The target is an antibiotic biosynthesis monooxygenase from a Deltaproteobacteria bacterium. Its binding site combines an extended stretch near the N terminus with helix, loop and strand residues from the C-terminal part of the chain.

Target sequence: MPATYRAWPPWCQHRRQDGPRGRPGEASMIVIAGSVAARPERREEAIRVARTMAAATRAEAGCVTYRFSADLDDPNTLLIFEEWESEEALARHFQSPHMAAFRQALPGLLAGVPALKRYGVASATAM

The binder is a nanobody (VHH), starting from this sequence: QVQLVESGGGLVQAGGSLRLSCTASGYSVSKATMAWYRQAPGKERELVAAIKRDGSTNYADSVKGRFTISRDNTKNTVSLQMDSLKPEDTAVYYCNAAVDVFGDGNALEFWGQGTQVTVSS

The predicted pose of the binder on its target:
């Protein structure tokens, strides 16, 4: 059965509160990383949708990295890696027109549920 | 691919009981909010019962005390025990799974095909 994507129903009360407030004078970088299986017959379209999403997202203020990749052992598994400067930047991203379009386009292209994690970053230093 | 398959529907006399079952494949029911909805002819689809990831439940007022939702993570199923059935319970019953993927106030939803429950007077 094809998946659909819509707002949580009112009876669920599954609303996110605003993200944790950062301490004064401290930036809270956020990493999001994960994977999703694309339907094999829809893989090329999934890649096109992901490329369009990534291009628009990289132009956002506060987006440090936004990248899709294919898994080497299973090319139908797409990986995502995101770095955001702050909770505020990520919250604006969720309200963007390209995120709204992505929500509508992607569920019909997936073979499973995306598996994403959110990481709070203590420090990040170039190697 | 996530699939939900309902079973257990049928014809039953008022006052009787039925047990609906929903078997999920491609995703664990323990990671979703699982729900039963129903739709009677000429009416909008309505929530009947839900069970959240933490096990907490919610019921429509019209079914409280008569219906019980349960989840079996080992069998990857969600069930709806329906007791003291009334003609007003006649509807197609749908299994629903809702998953919080992005944390953005929205859910990725999956629906079963539905199973008919008919309660005769």
């Amino acid at each position: 059965m094809p998946a659909t994507y819509r707002a949580w129903p009112p009876w669920c009360q599954h609303r996110r509160q605003d993200g944790p407030r950062g301490r004064p004078g401290e930036a809270s970088m956020i990493v999001i990383a994960g994977s999703v299986a694309a339907r094999p017959e829809r893989r090329e379209e999934a890649i096109r949708v992901a490329r369009t999403m990534a291009a628009a997202t990289r132009a956002e203020a506060g987006c440090v990295t936004y990248r899709f990749s294919a898994d080497l052992d299973d090319p139908n598994t797409l990986l995502i890696f995101e770095e955001w400067e702050s909770e505020e930047a990520l919250a604006r991203h969720f309200q963007s027109p390209h995120m709204a379009a992505f929500r509508q386009a992607l569920p019909g292209l997936l073979a499973g549920v995306p598996a994403l994690k959110r990481y709070g970053v203590a420090s990040a230093t170039a190697m | 691919q996530v699939q939900l398959v309902e079973s257990g529907g049928g014809l039953v006399q008022a006052g009787g009981s039925l047990r609906l079952s929903c078997t999920a494949s491609g995703y664990s029911v323990s990671k979703a909010t699982m729900a039963w909805y129903r739709q009677a002819p000429g009416k909008e689809r309505e929530l009947v019962a839900a069970i959240k990831r933490d096990g907490s439940t919610n019921y429509a007022d019209s079914v409280k005390g008569r219906f019980t939702i349960s989840r079996d993570n080992t069998k990857n199923t969600v069930s709806l025990q329906m007791d003291s059935l009334k003609p007003e319970d006649t509807a197609v019953y749908y299994c629903n799974a809702a998953v919080d993927v992005f944390g953005d106030g929205n859910a990725l939803e999956f629906w079963g095909q539905g199973t008919q429950v008919t309660v005769s007077s």

All structures and binding outcomes here are computed predictions, and none comes from an experiment. Numbering runs sequentially along each chain and follows no antibody scheme.

In the starting model, the binder's CDR3 forms backbone hydrogen bonds with target Thr4, Arg6 and Trp8, while its side chains reach target residues including Tyr5, Phe94, Arg103 and Val113. Each round makes a mutation in the incumbent, the best design so far.

Should G103F be made in CDR3, recognition of the target is predicted to deteriorate. Binder Gly103 only grazes target Phe94. The phenylalanine finds no stable partner, and neighbouring binder Asp104 loses its own contact with target Phe94. Glycine allows backbone shapes that other residues resist, so a bulky replacement may strain the loop while offering nothing in return.

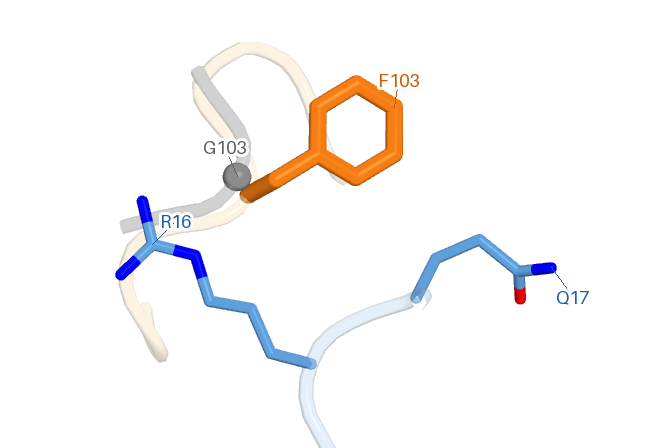
Close-up of G103F, with the old side chain in gray, the new one in orange and target Arg16 and Gln17 in blue. Only one of the repeated predictions is pictured each time, with dashes for its possible hydrogen bonds; the description keeps to bonds found in a majority of the models.

Here L108Y, also in CDR3, is examined, and predicted binding is essentially unaffected. Binder Leu108 rests against target Tyr5, Pro107 and Val113. Tyrosine keeps these and extends to target Ala3, Leu110 and Pro114, while binder Val101 reaches target Leu116. However, binder Gln1 loses its backbone hydrogen bond with target Ala111. The patch appears to accept a larger ring without rewarding it, and leucine stays.

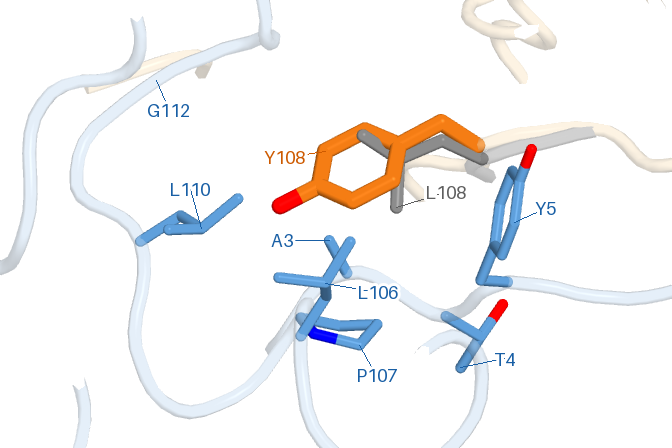
L108Y among target residues including Ala3, Tyr5, Pro107 and Leu110.

The D104G variant is expected to bind far less tightly than the incumbent. Binder Asp104, in CDR3, hydrogen bonds to target Tyr5, lies against Phe94 and forms a salt bridge with Arg103. With glycine, the nanobody cannot be placed reliably on the target. This suggests that the carboxylate anchors the loop, though added flexibility could also contribute.

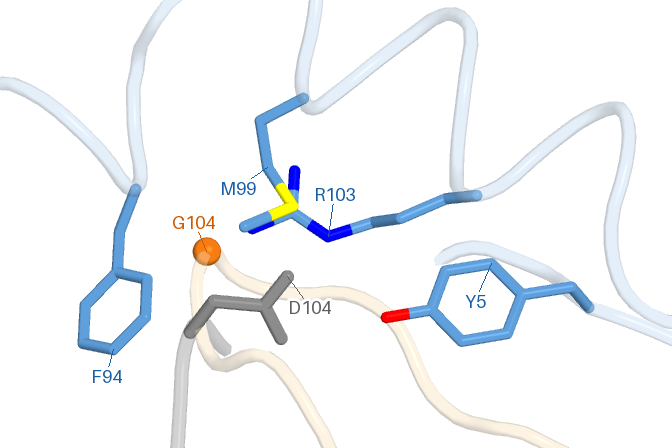
D104G with target Tyr5, Phe94, Met99 and Arg103.

On the matter of F102L, predicted binding improves. The CDR3 phenylalanine contacts target Tyr5, Met99 and Leu116. Leucine retains Leu116 and exchanges the others for target Phe94, and binder Val101 now meets Leu116 as well. A smaller aliphatic side chain may settle more comfortably into this hydrophobic patch than a rigid ring. F102L is carried forward in the new incumbent.

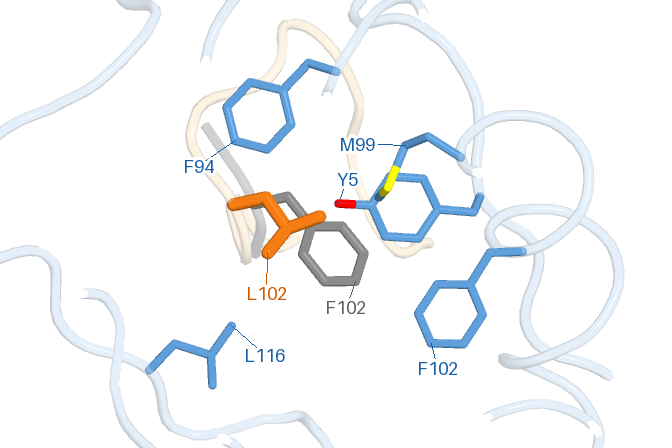
F102L with target Tyr5, Phe94, Met99, Phe102 and Leu116.

Should L108V be made, modelled recognition deteriorates sharply. Binder Leu108 spans target Tyr5, Pro107 and Val113, whereas the valine variant yields no trustworthy complex. Valine is still hydrophobic, but it is shorter and branches next to the backbone. Since tyrosine is tolerated here, the position probably needs enough reach to cover the patch.

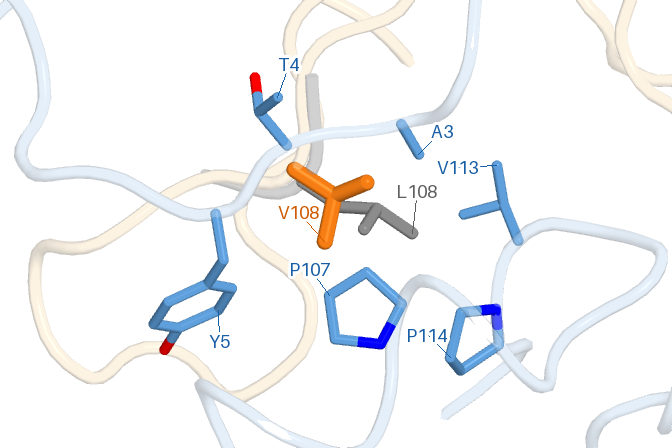
L108V near target Tyr5, Pro107, Val113 and Pro114.

Here N106E is examined, and predicted binding is diminished. Binder Asn106, in CDR3, lies against target Tyr5, Arg6, Ala7 and Arg103 and hydrogen bonds to the Ala7 backbone. Glutamate preserves all of that, but the bond from its own backbone to target Trp8 is lost, and binder Leu108 leaves target Val113. Despite the nearby arginines, the longer, charged side chain seems to disturb how the loop sits.

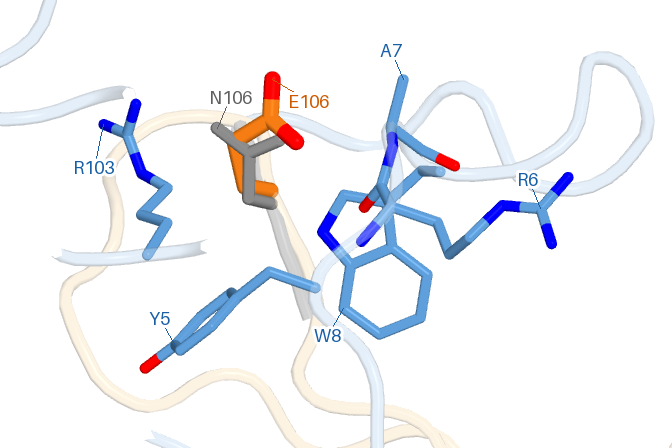
N106E with target Tyr5, Arg6, Ala7, Trp8 and Arg103.

The G103L variant is predicted to bind much less tightly than the incumbent. Binder Gly103 makes only glancing contact with target Arg16 and Phe94, yet leucine leaves the complex without a dependable arrangement. Taken with G103F, this suggests that the glycine matters for the loop's shape or for the space it leaves free.

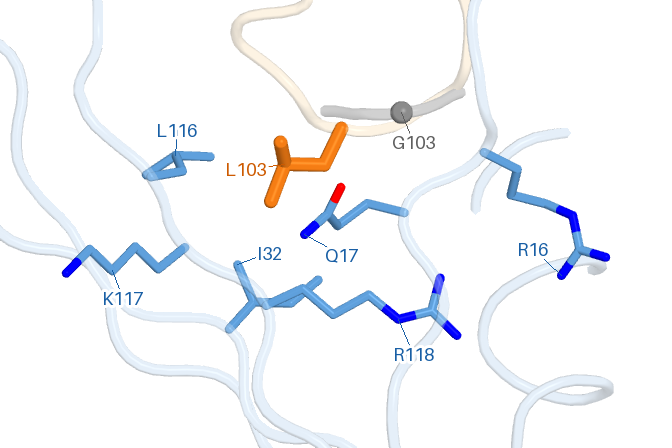
L103 replacing glycine in G103L, with target Arg16, Gln17, Ile32, Leu116, Lys117 and Arg118.

As for F110V, computed binding suffers heavily. Binder Phe110, at the end of CDR3, covers target Ala3 and Val113, linking the N-terminal and C-terminal parts of the site. No convincing bound structure emerges with valine, which is plausibly too small to bridge them.

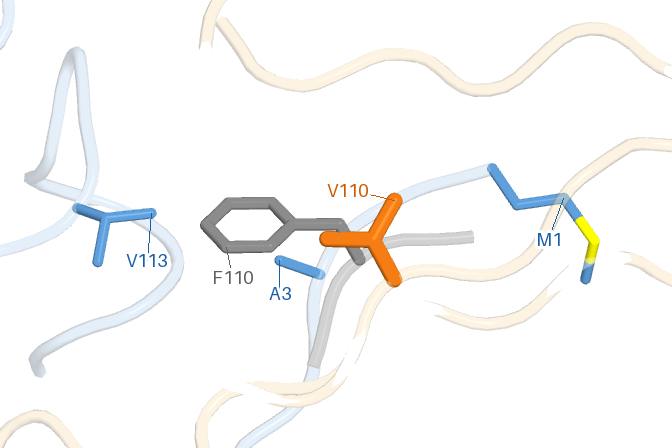
F110V with target Met1, Ala3 and Val113.

Should N106G be made, recognition is expected to deteriorate greatly. Glycine keeps the backbone hydrogen bond to target Trp8 but gives up the contacts with Tyr5, Arg6, Ala7 and Arg103. Binder Val101 and Leu102 both leave target Leu116, and Leu102 trades target Phe94 for Tyr5. New contacts, including a hydrogen bond from binder Tyr37 to target Arg6, do not compensate. A side chain here appears to help hold the surrounding loop in place.

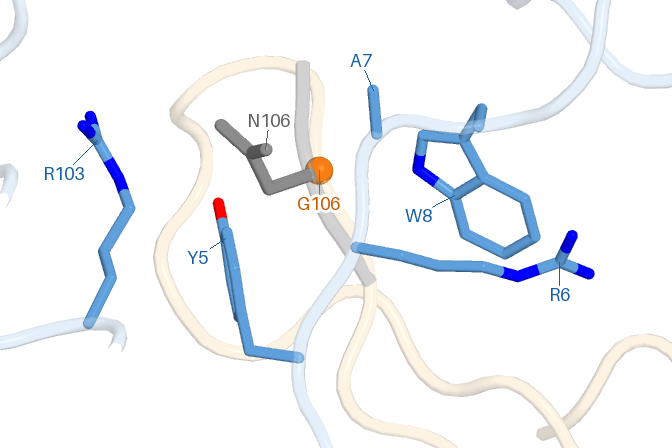
N106G with target Tyr5, Arg6, Ala7, Trp8 and Arg103.

Here D54E, in CDR2, is examined, and modelled binding is about the same. Binder Asp54 forms a salt bridge with target Arg15, while glutamate makes no lasting contact with the target. That bridge probably contributes little, as is common for charge pairs exposed to water. The incumbent keeps aspartate.

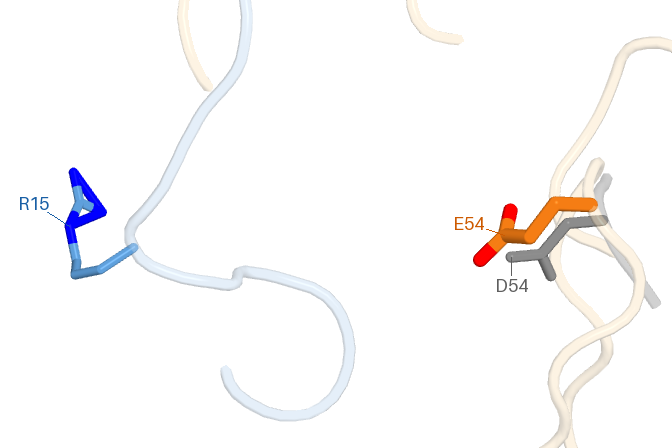
D54E with target Arg15.

The E109T variant is expected to bind far more weakly than the incumbent. Binder Glu109, in CDR3, pairs its backbone with that of target Thr4, and its side chain lies along target Arg6 in a salt bridge. With threonine, the binding mode becomes uncertain. The mutation removes charge, shortens the side chain and adds a branch beside the backbone, and this round cannot separate those effects.

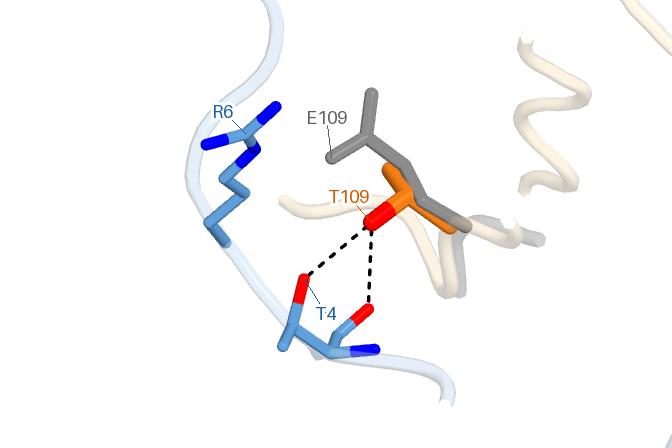
E109T with target Thr4 and Arg6.

On the matter of N58I, predicted binding is largely unaffected. This CDR2 position touches target Trp11 as either asparagine or isoleucine, and binder Leu102 picks up a contact with target Tyr5. A more hydrophobic neighbour for the tryptophan brings no evident benefit, so the mutation is not kept.

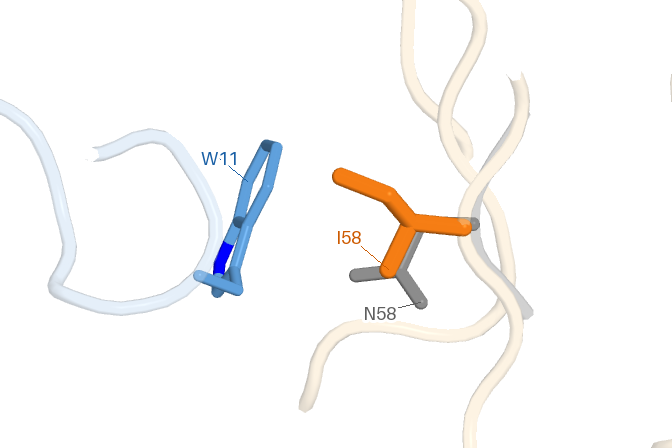
N58I with target Trp11.

Should N106K be made, predicted recognition falls steeply. Lysine still touches target Arg6 and Arg103, but loses the asparagine's packing with target Tyr5 and Ala7 and its hydrogen bonds to Ala7 and Trp8. Binder Leu102 moves from target Leu116 to Met99, and binder Leu108 leaves target Val113. Repulsion between the lysine and the arginines is a likely cause.

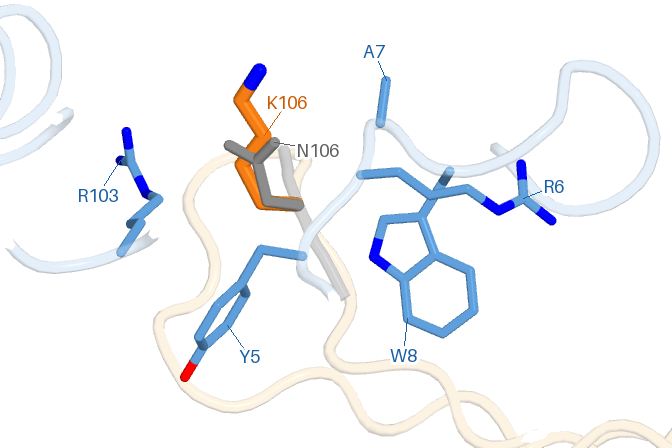
N106K with target Tyr5, Arg6, Ala7, Trp8 and Arg103.

Here Y27E, in CDR1, is examined, and computed binding is diminished. Binder Tyr27 leans on target Val113. Glutamate keeps that contact, adds target Gly112 and hydrogen bonds to the Val113 backbone, so the contacts alone do not explain the result. One possibility is the cost of stripping water from a charged group beside a nonpolar loop.

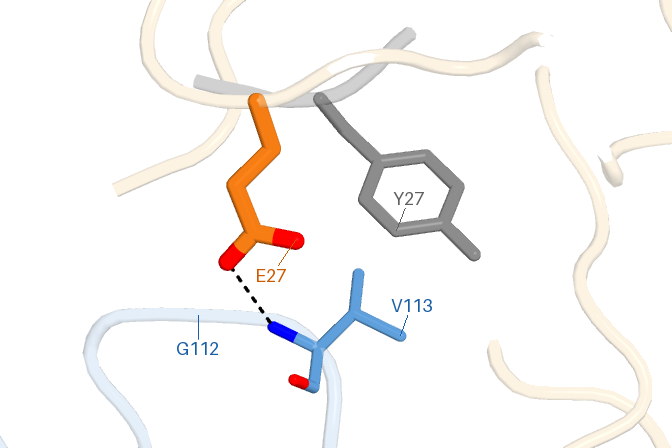
Y27E with target Gly112 and Val113.

The N106F variant is predicted to bind more tightly than the incumbent. Like asparagine, phenylalanine contacts target Tyr5, Arg6, Ala7 and Arg103 and keeps the backbone hydrogen bond to Trp8, although the bond to Ala7 is gone. An aromatic ring offers a broad face to tyrosine and can interact favorably with arginine. Given the glutamate, glycine and lysine results, the position seems to prefer an uncharged side chain that fills the space. N106F joins F102L in the incumbent.

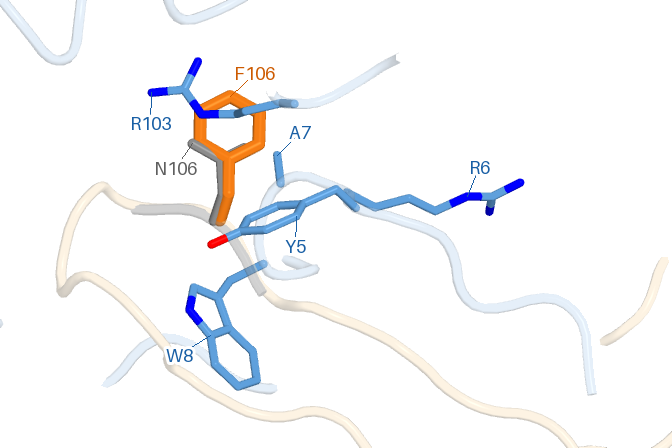
N106F with target Tyr5, Arg6, Ala7, Trp8 and Arg103.

As for E109Q, modelled binding improves. In this incumbent, binder Glu109 touches target Arg6 but no longer forms a salt bridge with it. Glutamine drops that contact and keeps the backbone pairing with target Thr4. Binder Asp104 regains its hydrogen bond to target Tyr5, while binder Leu108 loses contact with that tyrosine. Negative charge thus appears dispensable here, and threonine's earlier problem may be its shape. The incumbent becomes F102L+N106F+E109Q.

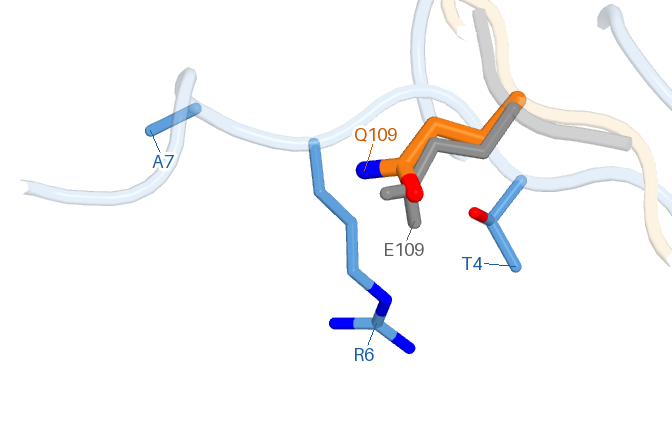
E109Q with target Thr4, Arg6 and Ala7.

Should S28T be made, recognition is expected to continue much as before. Neither serine nor threonine at this CDR1 position makes a persistent contact with the target, which fits a neutral result for so conservative a mutation. Serine is retained.

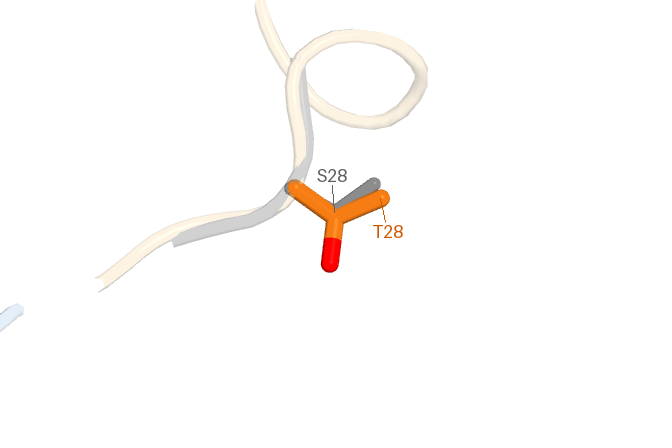
S28T, with no target residue close enough to be drawn.

Here G105N is examined, and predicted binding is greatly diminished. Binder Gly105, in CDR3, pairs with the backbone of target Trp8. Asparagine instead touches target Phe94 and bonds through its backbone to target Arg103, and the nanobody shifts. Binder Leu102 now reaches target Ile32, and binder Phe106 reaches target Met99 and Phe102. Meanwhile binder Thr33 leaves target Trp8, and binder Leu47 and Ala50 leave target Trp11. The original arrangement probably depends on glycine's small size or backbone freedom, and the mutation is set aside.

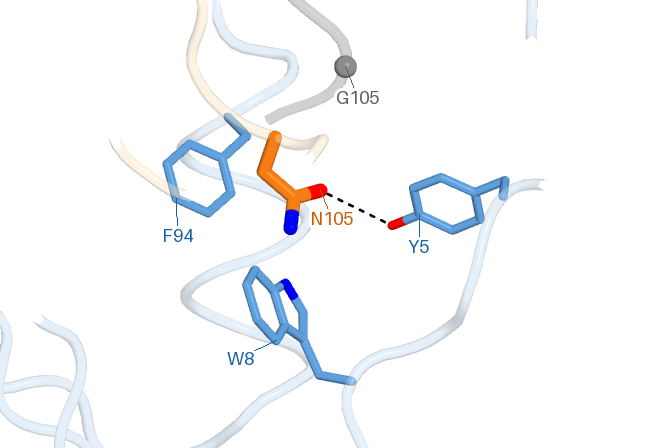
G105N with target Tyr5, Trp8 and Phe94.

The best design overall is F102L+N106F+E109Q. It is predicted to bind far better than the starting nanobody, and its interface is modelled with confidence.

Final sequence: QVQLVESGGGLVQAGGSLRLSCTASGYSVSKATMAWYRQAPGKERELVAAIKRDGSTNYADSVKGRFTISRDNTKNTVSLQMDSLKPEDTAVYYCNAAVDVLGDGFALQFWGQGTQVTVSS

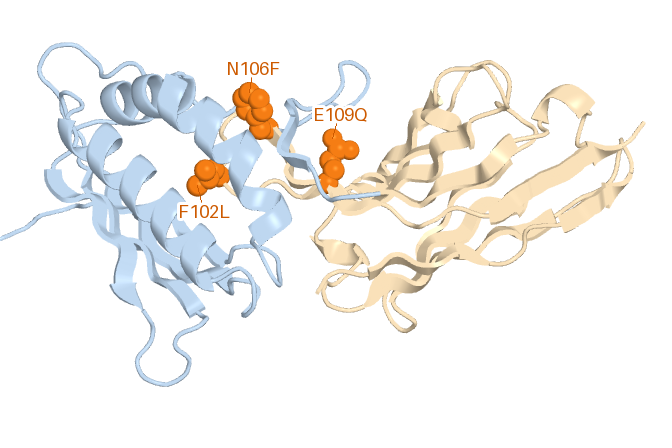
The whole final complex, with the target in pale blue, the binder in pale orange and the side chains of F102L+N106F+E109Q as orange spheres.

For this target, the predictions favor a CDR3 that runs along the N-terminal stretch, with binder Gly105, Ala107 and Gln109 pairing backbone to backbone with target Trp8, Arg6 and Thr4. Binder Asp104 supplies a carboxylate for target Tyr5 and Arg103. Around it, the preferred binder side chains are leucine at 102 against target Phe94 and Leu116, phenylalanine at 106 beside target Tyr5 and the arginines, and neutral glutamine at 109. The surface around target Val113 suits large hydrophobic or aromatic binder residues: leucine or tyrosine at 108, phenylalanine at 110 and tyrosine at 27.

The mutations tried at binder positions 28, 54 and 58 make little predicted difference. The models argue against adding bulk at binder Gly103 or Gly105, removing the side chain at 104 or 106, and placing a charge at 106 or glutamate at 27. They also disfavor short, beta-branched residues at 108, 109 and 110.